An antibody Fv against a cyanobacterial NAD(P)H-binding protein

The surface this antibody covers is formed by two helices, the strands beside them and their connecting loops, and it mixes hydrophobic side chains with glutamines and acidic residues. It belongs to an NAD(P)H-binding protein from Cyanophyceae, and the sequence used may be one domain of that protein. All structures and binding changes here are computed by a predictive model, not measured.

Target sequence: MSIPCHVLVTGATGRTGSIVVQKLQQRPEQFTVRGFARSEQKVQDLFGTTDGFYFGDIRDSQSLEGAIAGCDALVILT

Starting Fv: VH: EVQLVESGGGLVKPGGSLKLSCAASGFAFGFLWMSWVRQSPEKRLEWVATIENDGGGTYYPDSVKGRFTISRDNAKNTLYLQMSSLRSDDTAIYYCTRKGVFSPAFEYWGQGTILTVSS VL: DIVVTQSPKFMSTSAGDRVSITCKARQDIYNVLNWYQQKPGQSPKLLIYRASNRHTGVPDRFTGSGSGTDFTLTISSVQSEDVADYFCQQSYSPPTTFGAGTKLELK

The predicted pose of the binder on its target:
Amino acid sequence: MSIPCHVLVTGATGRTGSIVVQKLQQRPEQFTVRGFARSEQKVQDLFGTTDGFYFGDIRDSQSLEGAIAGCDALVILT
Amino acid sequence: EVQLVESGGGLVKPGGSLKLSCAASGFAFGFLWMSWVRQSPEKRLEWVATIENDGGGTYYPDSVKGRFTISRDNAKNTLYLQMSSLRSDDTAIYYCTRKGVFSPAFEYWGQGTILTVSS
Amino acid sequence: DIVVTQSPKFMSTSAGDRVSITCKARQDIYNVLNWYQQKPGQSPKLLIYRASNRHTGVPDRFTGSGSGTDFTLTISSVQSEDVADYFCQQSYSPPTTFGAGTKLELK
């Protein structure tokens, strides 16, 4: 069964976004998570890694295209 | 670079208490959940505690519930494990751990601190 | 609690050999099974998460496969630095639980 809902979280470097990522991560049977953020350095500073993040501007649909591929849900936080 | 450094292990008699510390660096400690995992002398790994980023939720398996308390001081970037009513089968290496951002697995581990419970 | 059972408990092999370690869960855990390597004197290190995803920096000779209840870690050509204990972990349902480990040695 391919239960995991594949979720993209925008604004993942914000306090709300980082909390959302972590709460979804606690339910790996229901969710997989990837992040979208503008700043690689801010992601590195916050999480200690950039692994699994896509980078770009949420207002530019072309920058989102690769990030949303294969996702079932989008959590938009600004 | 994420670094986790445990301290405070030692020799304790059954029924005793001990508090472990874990100094964290290389990430925004107050934004991330943290855990403790222990490894027995027989090499058995067991998850023993998890705490939410703000301390609002704490989680334990039945084997330690009521005897262990996980806590954190985000101003000092430090994770704690208060252990009480210690038994010989609590003897283990205690690891401070953190999950990866998009992985359900424990991706970051300290070097561990040793607790020995012996009469 | 979901028990996961590893086999074999130990194995002795020659450099260059292909080896496999199995992990069996007592109930369906879908693909939420992780693998760790622990070299002598070191902390565990993540190899594979969610059955088949190689963690960053892990050599491609390490492959995870399986779903449901039966999972396999395969080392396609064992190197001397692969001498270690290997552990599986189900992270599908709390409490997360680990297998008892498999010790890999070279002849």

Residues are numbered sequentially along each chain, without an antibody numbering scheme. Each step mutates the best design so far and is compared with it.

The first step puts aspartate in place of heavy-chain Gly100, which grazes target Gln25, and tryptophan in place of heavy-chain Tyr108, which grazes target Gly48 and Thr49. Predicted binding trails that of the starting design, which is kept. The variant has no reliable modelled arrangement; either larger residue might crowd the interface.

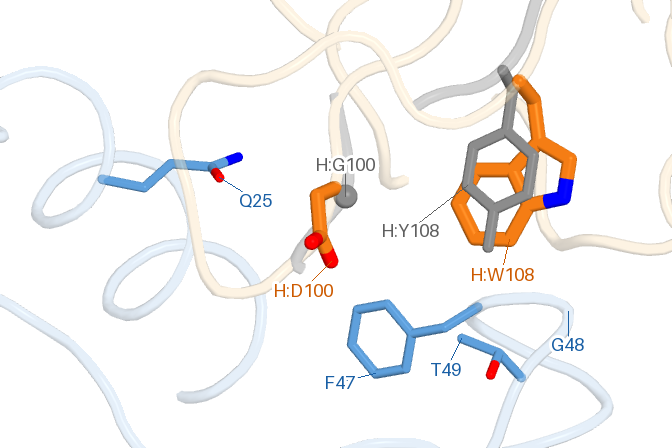
Aspartate at heavy-chain 100 and tryptophan at 108 near target Gln25, Gly48 and Thr49, with old side chains gray, new ones orange and target residues blue. Here and below, any dashes link polar atoms that lie close in one sampled model; the text follows the consensus of the predictions, so the two can differ.

Next, isoleucine goes in place of both heavy-chain Phe27, which rests against target Phe47, and heavy-chain Pro104, which meets target Pro28. The modelled interaction is greatly weakened, and the pair is dropped. No dependable complex emerges. Isoleucine is hydrophobic, but may replace neither an aromatic face nor proline's restraint on the CDR-H3 loop.

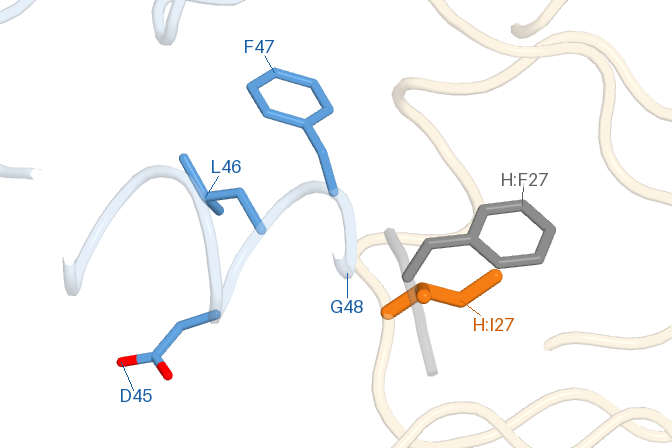
Isoleucine in place of heavy-chain Phe27, near target Leu46 and Phe47.

Isoleucine is then tried in place of heavy-chain Ala28, which touches target Leu46 and forms a backbone-to-backbone hydrogen bond with it. The predicted outcome is a wash, and alanine stays. Both interactions persist, suggesting that the position tolerates bulk because its hydrogen bond needs no particular side chain.

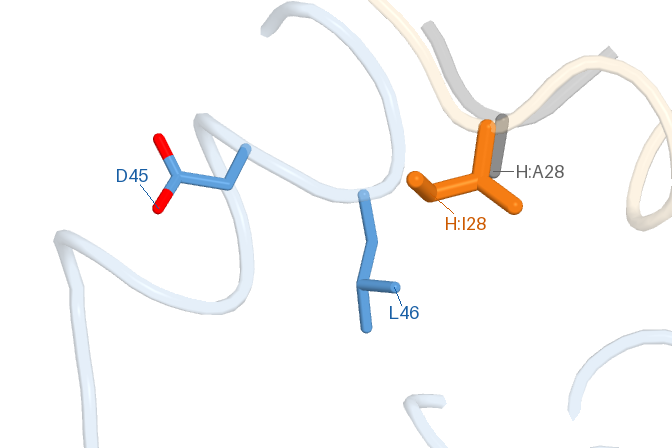
Isoleucine in place of heavy-chain Ala28, beside target Asp45 and Leu46.

Histidine in place of heavy-chain Phe27 comes with glutamine in place of heavy-chain Arg98. The phenylalanine contacts target Phe47, and the arginine hydrogen-bonds to that residue's backbone. Computed binding falls short of the best design so far, and neither mutation is kept. The model cannot place this variant with confidence. A more polar ring and a shorter hydrogen-bond donor could each loosen the hold on target Phe47.

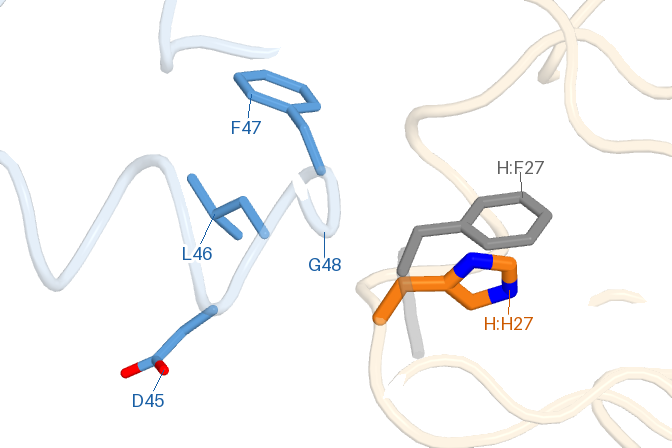
Histidine in place of heavy-chain Phe27, near target Phe47 and Gly48.

The following step puts leucine in place of both light-chain Val32, which touches target Pro28, and light-chain Arg50, which lies along target Thr32. The predicted interaction is weakened, so both revert. The docking is uncertain, but this partly polar edge may be poorly served by extra hydrophobic bulk or the loss of a positive charge.

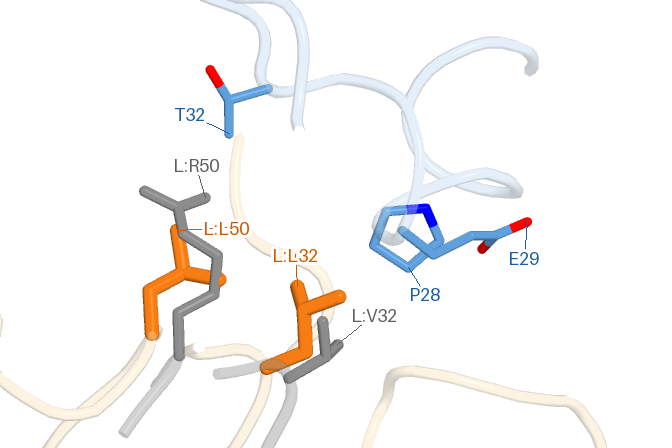
Leucines at light-chain 32 and 50, near target Pro28, Glu29 and Thr32.

Arginine in place of heavy-chain Phe27, the neighbor of target Phe47, is paired with tyrosine in place of heavy-chain Trp33. The tryptophan lies against target Gln22 and Gln26, and its backbone hydrogen-bonds to the former. The computed outcome is a large loss, and the pair is discarded. No trustworthy complex is obtained. A charge beside a hydrophobic patch and a smaller ring over the glutamines are both plausible causes.

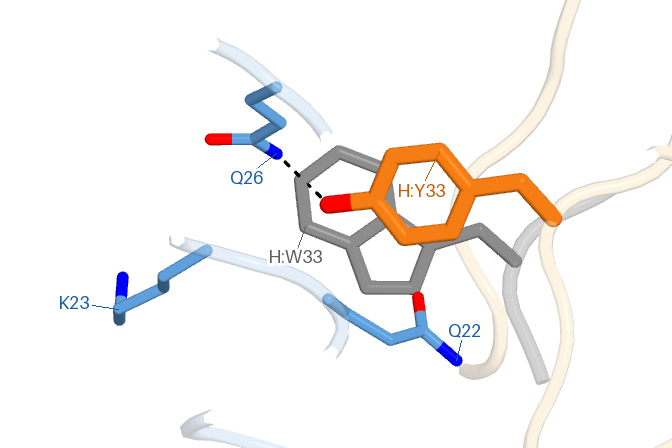
Tyrosine in place of heavy-chain Trp33, near target Gln22, Lys23 and Gln26.

Tyrosine then goes in place of heavy-chain Phe31, which contacts target Arg15 and Leu46 and bonds through its backbone to target Gln22. With it comes arginine in place of light-chain Tyr30, which brushes target Met1. Predicted binding surpasses that of the best design so far, and both mutations are carried forward. The new tyrosine keeps the Arg15 and Leu46 contacts and adds target Ser18, though the Gln22 bond no longer appears; the arginine lies against target Ile3. A hydroxyl probably suits the polar surroundings of the ring, but either mutation could account for the gain.

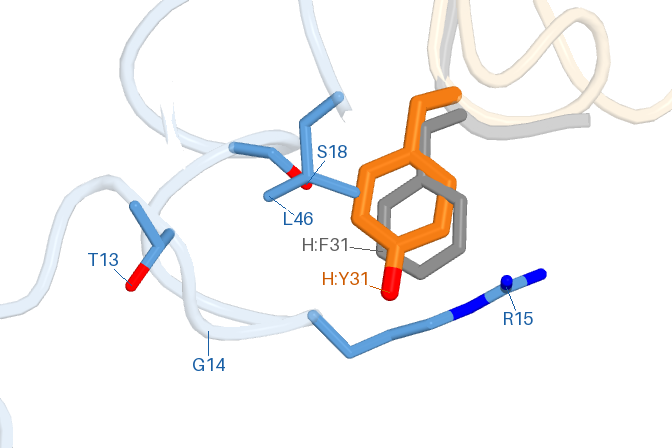
Tyrosine in place of heavy-chain Phe31, near target Arg15, Ser18 and Leu46.

Serine is tried in place of heavy-chain Gly100, lightly touching target Gln25, with isoleucine in place of heavy-chain Pro104, the partner of target Pro28. The modelled interaction is much weakened, and both are rejected. No reliable arrangement is found. Glycine and proline have distinctive backbone preferences, so replacing them may reshape CDR-H3.

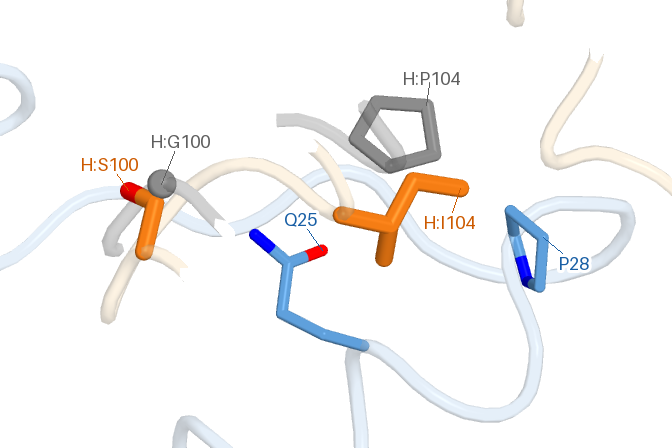
Serine at heavy-chain 100 and isoleucine at 104, near target Gln25 and Pro28.

Glutamate goes in place of heavy-chain Val101, which nestles against target Phe47 and Phe53 while its backbone hydrogen-bonds to target Gln25. The predicted outcome is a large loss, and valine stays. This single mutation leaves the model without a credible complex, probably because burying a carboxylate against aromatic rings costs it its water without supplying a counter-charge.

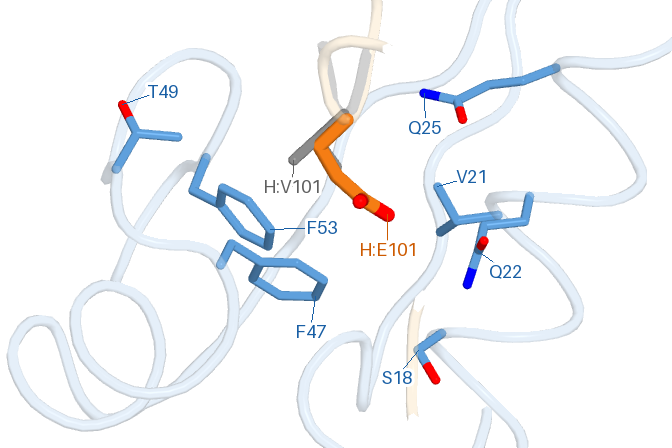
Glutamate in place of heavy-chain Val101, among target Val21, Gln25, Phe47 and Phe53.

Alanine is put in place of heavy-chain Glu107, which lay near target Asp51 in the starting design but now has no consistent contact. Computed binding exceeds that of the best design so far, and the mutation is adopted. Alanine makes no lasting contact either, so direct interactions do not explain the gain. Relief of repulsion between the acids is a possibility.

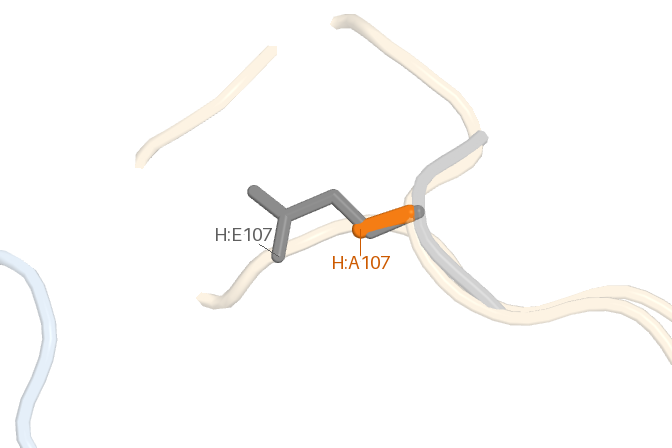
Alanine in place of heavy-chain Glu107, with no target residue near enough to draw.

Tyrosine in place of heavy-chain Ala28, still touching and backbone-bonded to target Leu46, is combined with aspartate in place of light-chain Asn31, which has no regular target contact. The predicted interaction is strengthened, and both are retained. The mutated positions keep their contact patterns, but heavy-chain Tyr31 now touches target Gly14 and hydrogen-bonds to the backbone of target Thr13 and Arg15. The benefit may come from a subtle resettling of CDR-H1, though it cannot be assigned to either mutation.

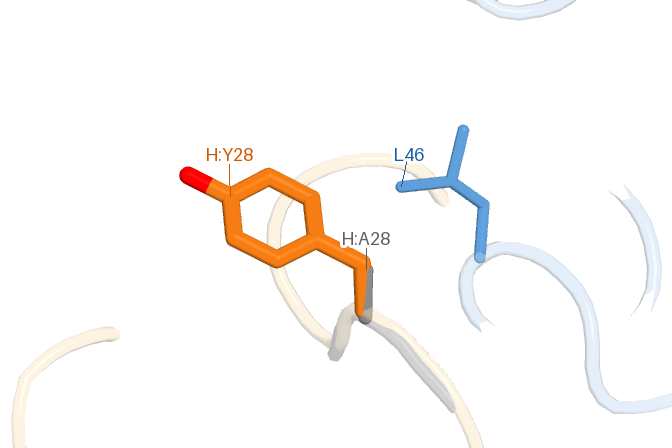
Tyrosine in place of heavy-chain Ala28, beside target Leu46.

Aspartate next goes in place of light-chain Ser91, which only skims target Pro28. The computed outcome is a large loss, and serine remains. The aspartate skims the same proline, but heavy-chain Tyr31 trades its bond to the target Arg15 backbone for a bond from its own backbone to target Gln22, and heavy-chain Lys99 loses contact with target Gln25. The added charge may disturb neighboring loops and shift the fit.

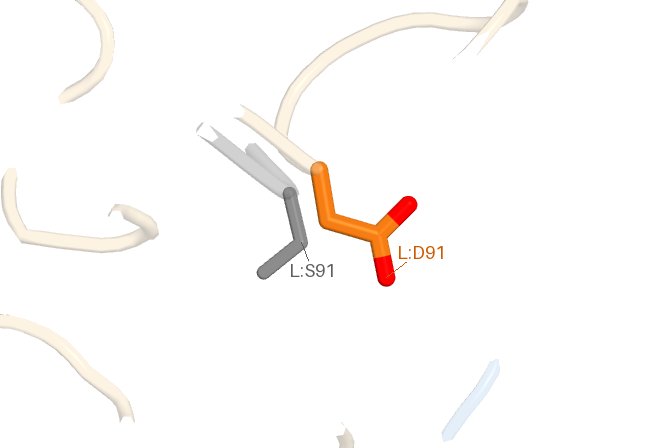
Aspartate in place of light-chain Ser91, with no target residue close enough to show.

Phenylalanine in place of heavy-chain Leu32, which abuts target Phe47, accompanies asparagine in place of heavy-chain Lys99, which runs along target Gln25 and hydrogen-bonds to target Gln26. Predicted binding trails far behind the best design so far, and the pair is dropped. With no dependable complex to inspect, crowding by the ring and asparagine's short reach are both candidates.

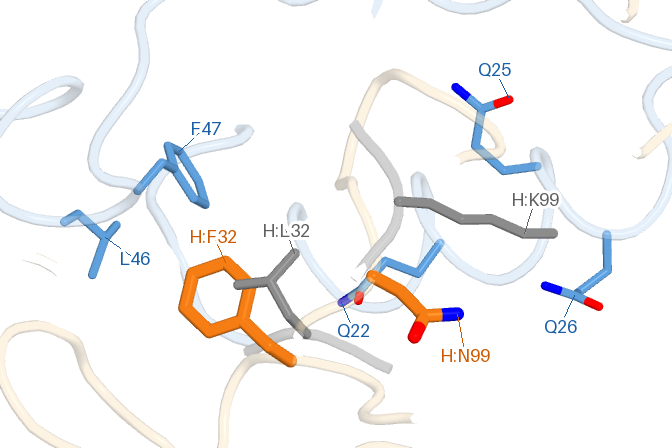
Phenylalanine at heavy-chain 32 and asparagine at 99, near target Gln25, Gln26 and Phe47.

Asparagine in place of heavy-chain Lys99 is tried again, now with glutamine in place of heavy-chain Leu32, so the same contacts with target Gln25, Gln26 and Phe47 are at stake. The modelled interaction is weakened, and neither is kept. The glutamine leaves target Phe47 and hydrogen-bonds to target Gln22, while the asparagine scarcely reaches target Gln26. Heavy-chain Trp33 loses its backbone bond to target Gln22, and heavy-chain Phe102 and Ser103 gain backbone bonds to target Gln25. The new bonds apparently do not repay the lost contacts. Since both variants carry the asparagine, glutamine seems less disruptive than phenylalanine at heavy-chain 32.

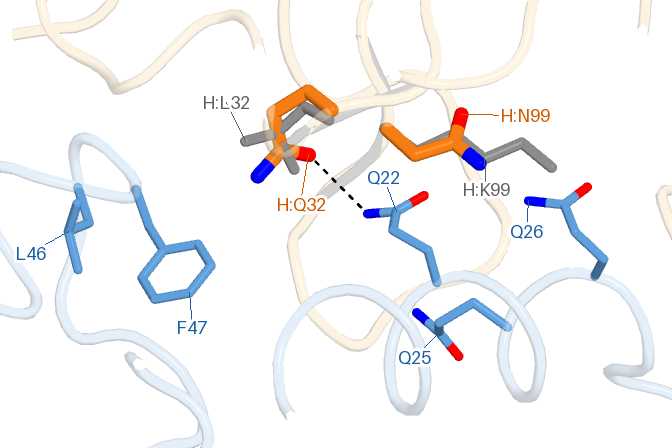
Glutamine at heavy-chain 32 and asparagine at 99, near target Gln22, Gln26 and Phe47.

Serine goes in place of heavy-chain Pro104, against target Pro28, and arginine in place of light-chain Tyr92, against target Glu29. The predicted outcome is a large loss, and both are rejected. Each new residue keeps its partner, the serine adds a bond to the target Gln25 backbone, and light-chain Val32 gains contact with target Glu29. These contacts do not explain the loss, although the arginine forms no salt bridge. Lost loop rigidity would fit every replacement of heavy-chain Pro104, but none was tested alone.

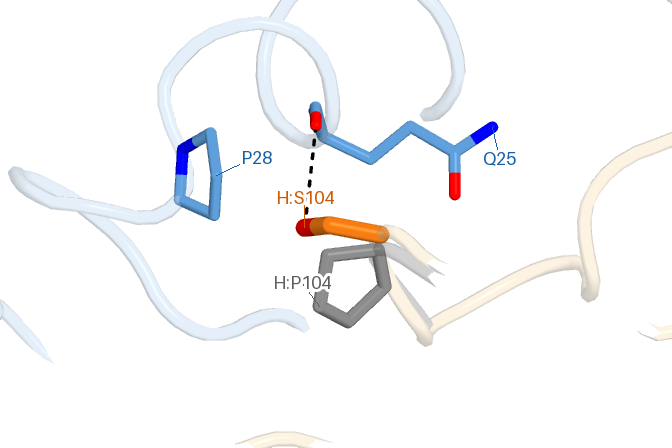
Serine in place of heavy-chain Pro104, near target Gln25 and Pro28.

The best design overall carries heavy-chain Tyr28, Tyr31 and Ala107 with light-chain Arg30 and Asp31. It is predicted to bind far better than the start, through a confidently modelled interface.

Final Fv: VH: EVQLVESGGGLVKPGGSLKLSCAASGFYFGYLWMSWVRQSPEKRLEWVATIENDGGGTYYPDSVKGRFTISRDNAKNTLYLQMSSLRSDDTAIYYCTRKGVFSPAFAYWGQGTILTVSS VL: DIVVTQSPKFMSTSAGDRVSITCKARQDIRDVLNWYQQKPGQSPKLLIYRASNRHTGVPDRFTGSGSGTDFTLTISSVQSEDVADYFCQQSYSPPTTFGAGTKLELK

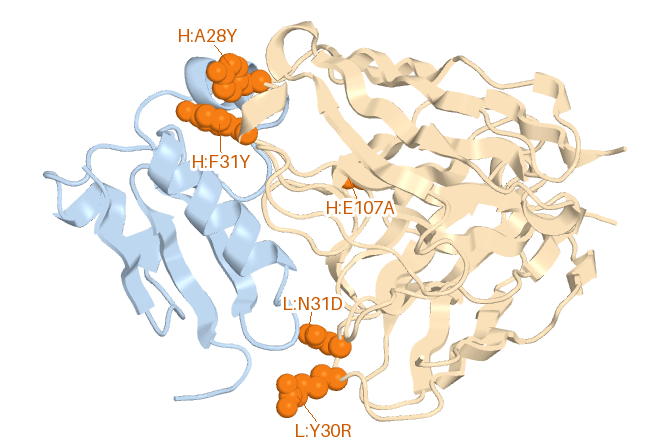
The final complex, with the target pale blue, the binder pale orange and side chains that differ from the start as orange spheres.

The predictions favor a hydrophobic center on this target. Heavy-chain Phe27, Leu32 and Val101 gather around target Phe47, whose backbone bonds to heavy-chain Arg98, while heavy-chain Phe102, never varied, covers target Val21, Phe53 and the strand from Val33 to Gly35. Around this center they favor side chains that combine surface contact with hydrogen bonding: heavy-chain Tyr31 at target Thr13 to Arg15, heavy-chain Lys99 beside Trp33 at the target's glutamines, and light-chain Arg30 and Arg50 bonding to the backbone of target Glu29 and Pro28, respectively. Heavy-chain 28 accepts larger side chains while keeping its backbone bond to target Leu46.

They also favor alanine over glutamate at heavy-chain 107, and argue against an acid at heavy-chain 101 or light-chain 91. Replacing heavy-chain Phe27, Gly100 or Pro104 looks unwise too, though that evidence comes only from paired mutations.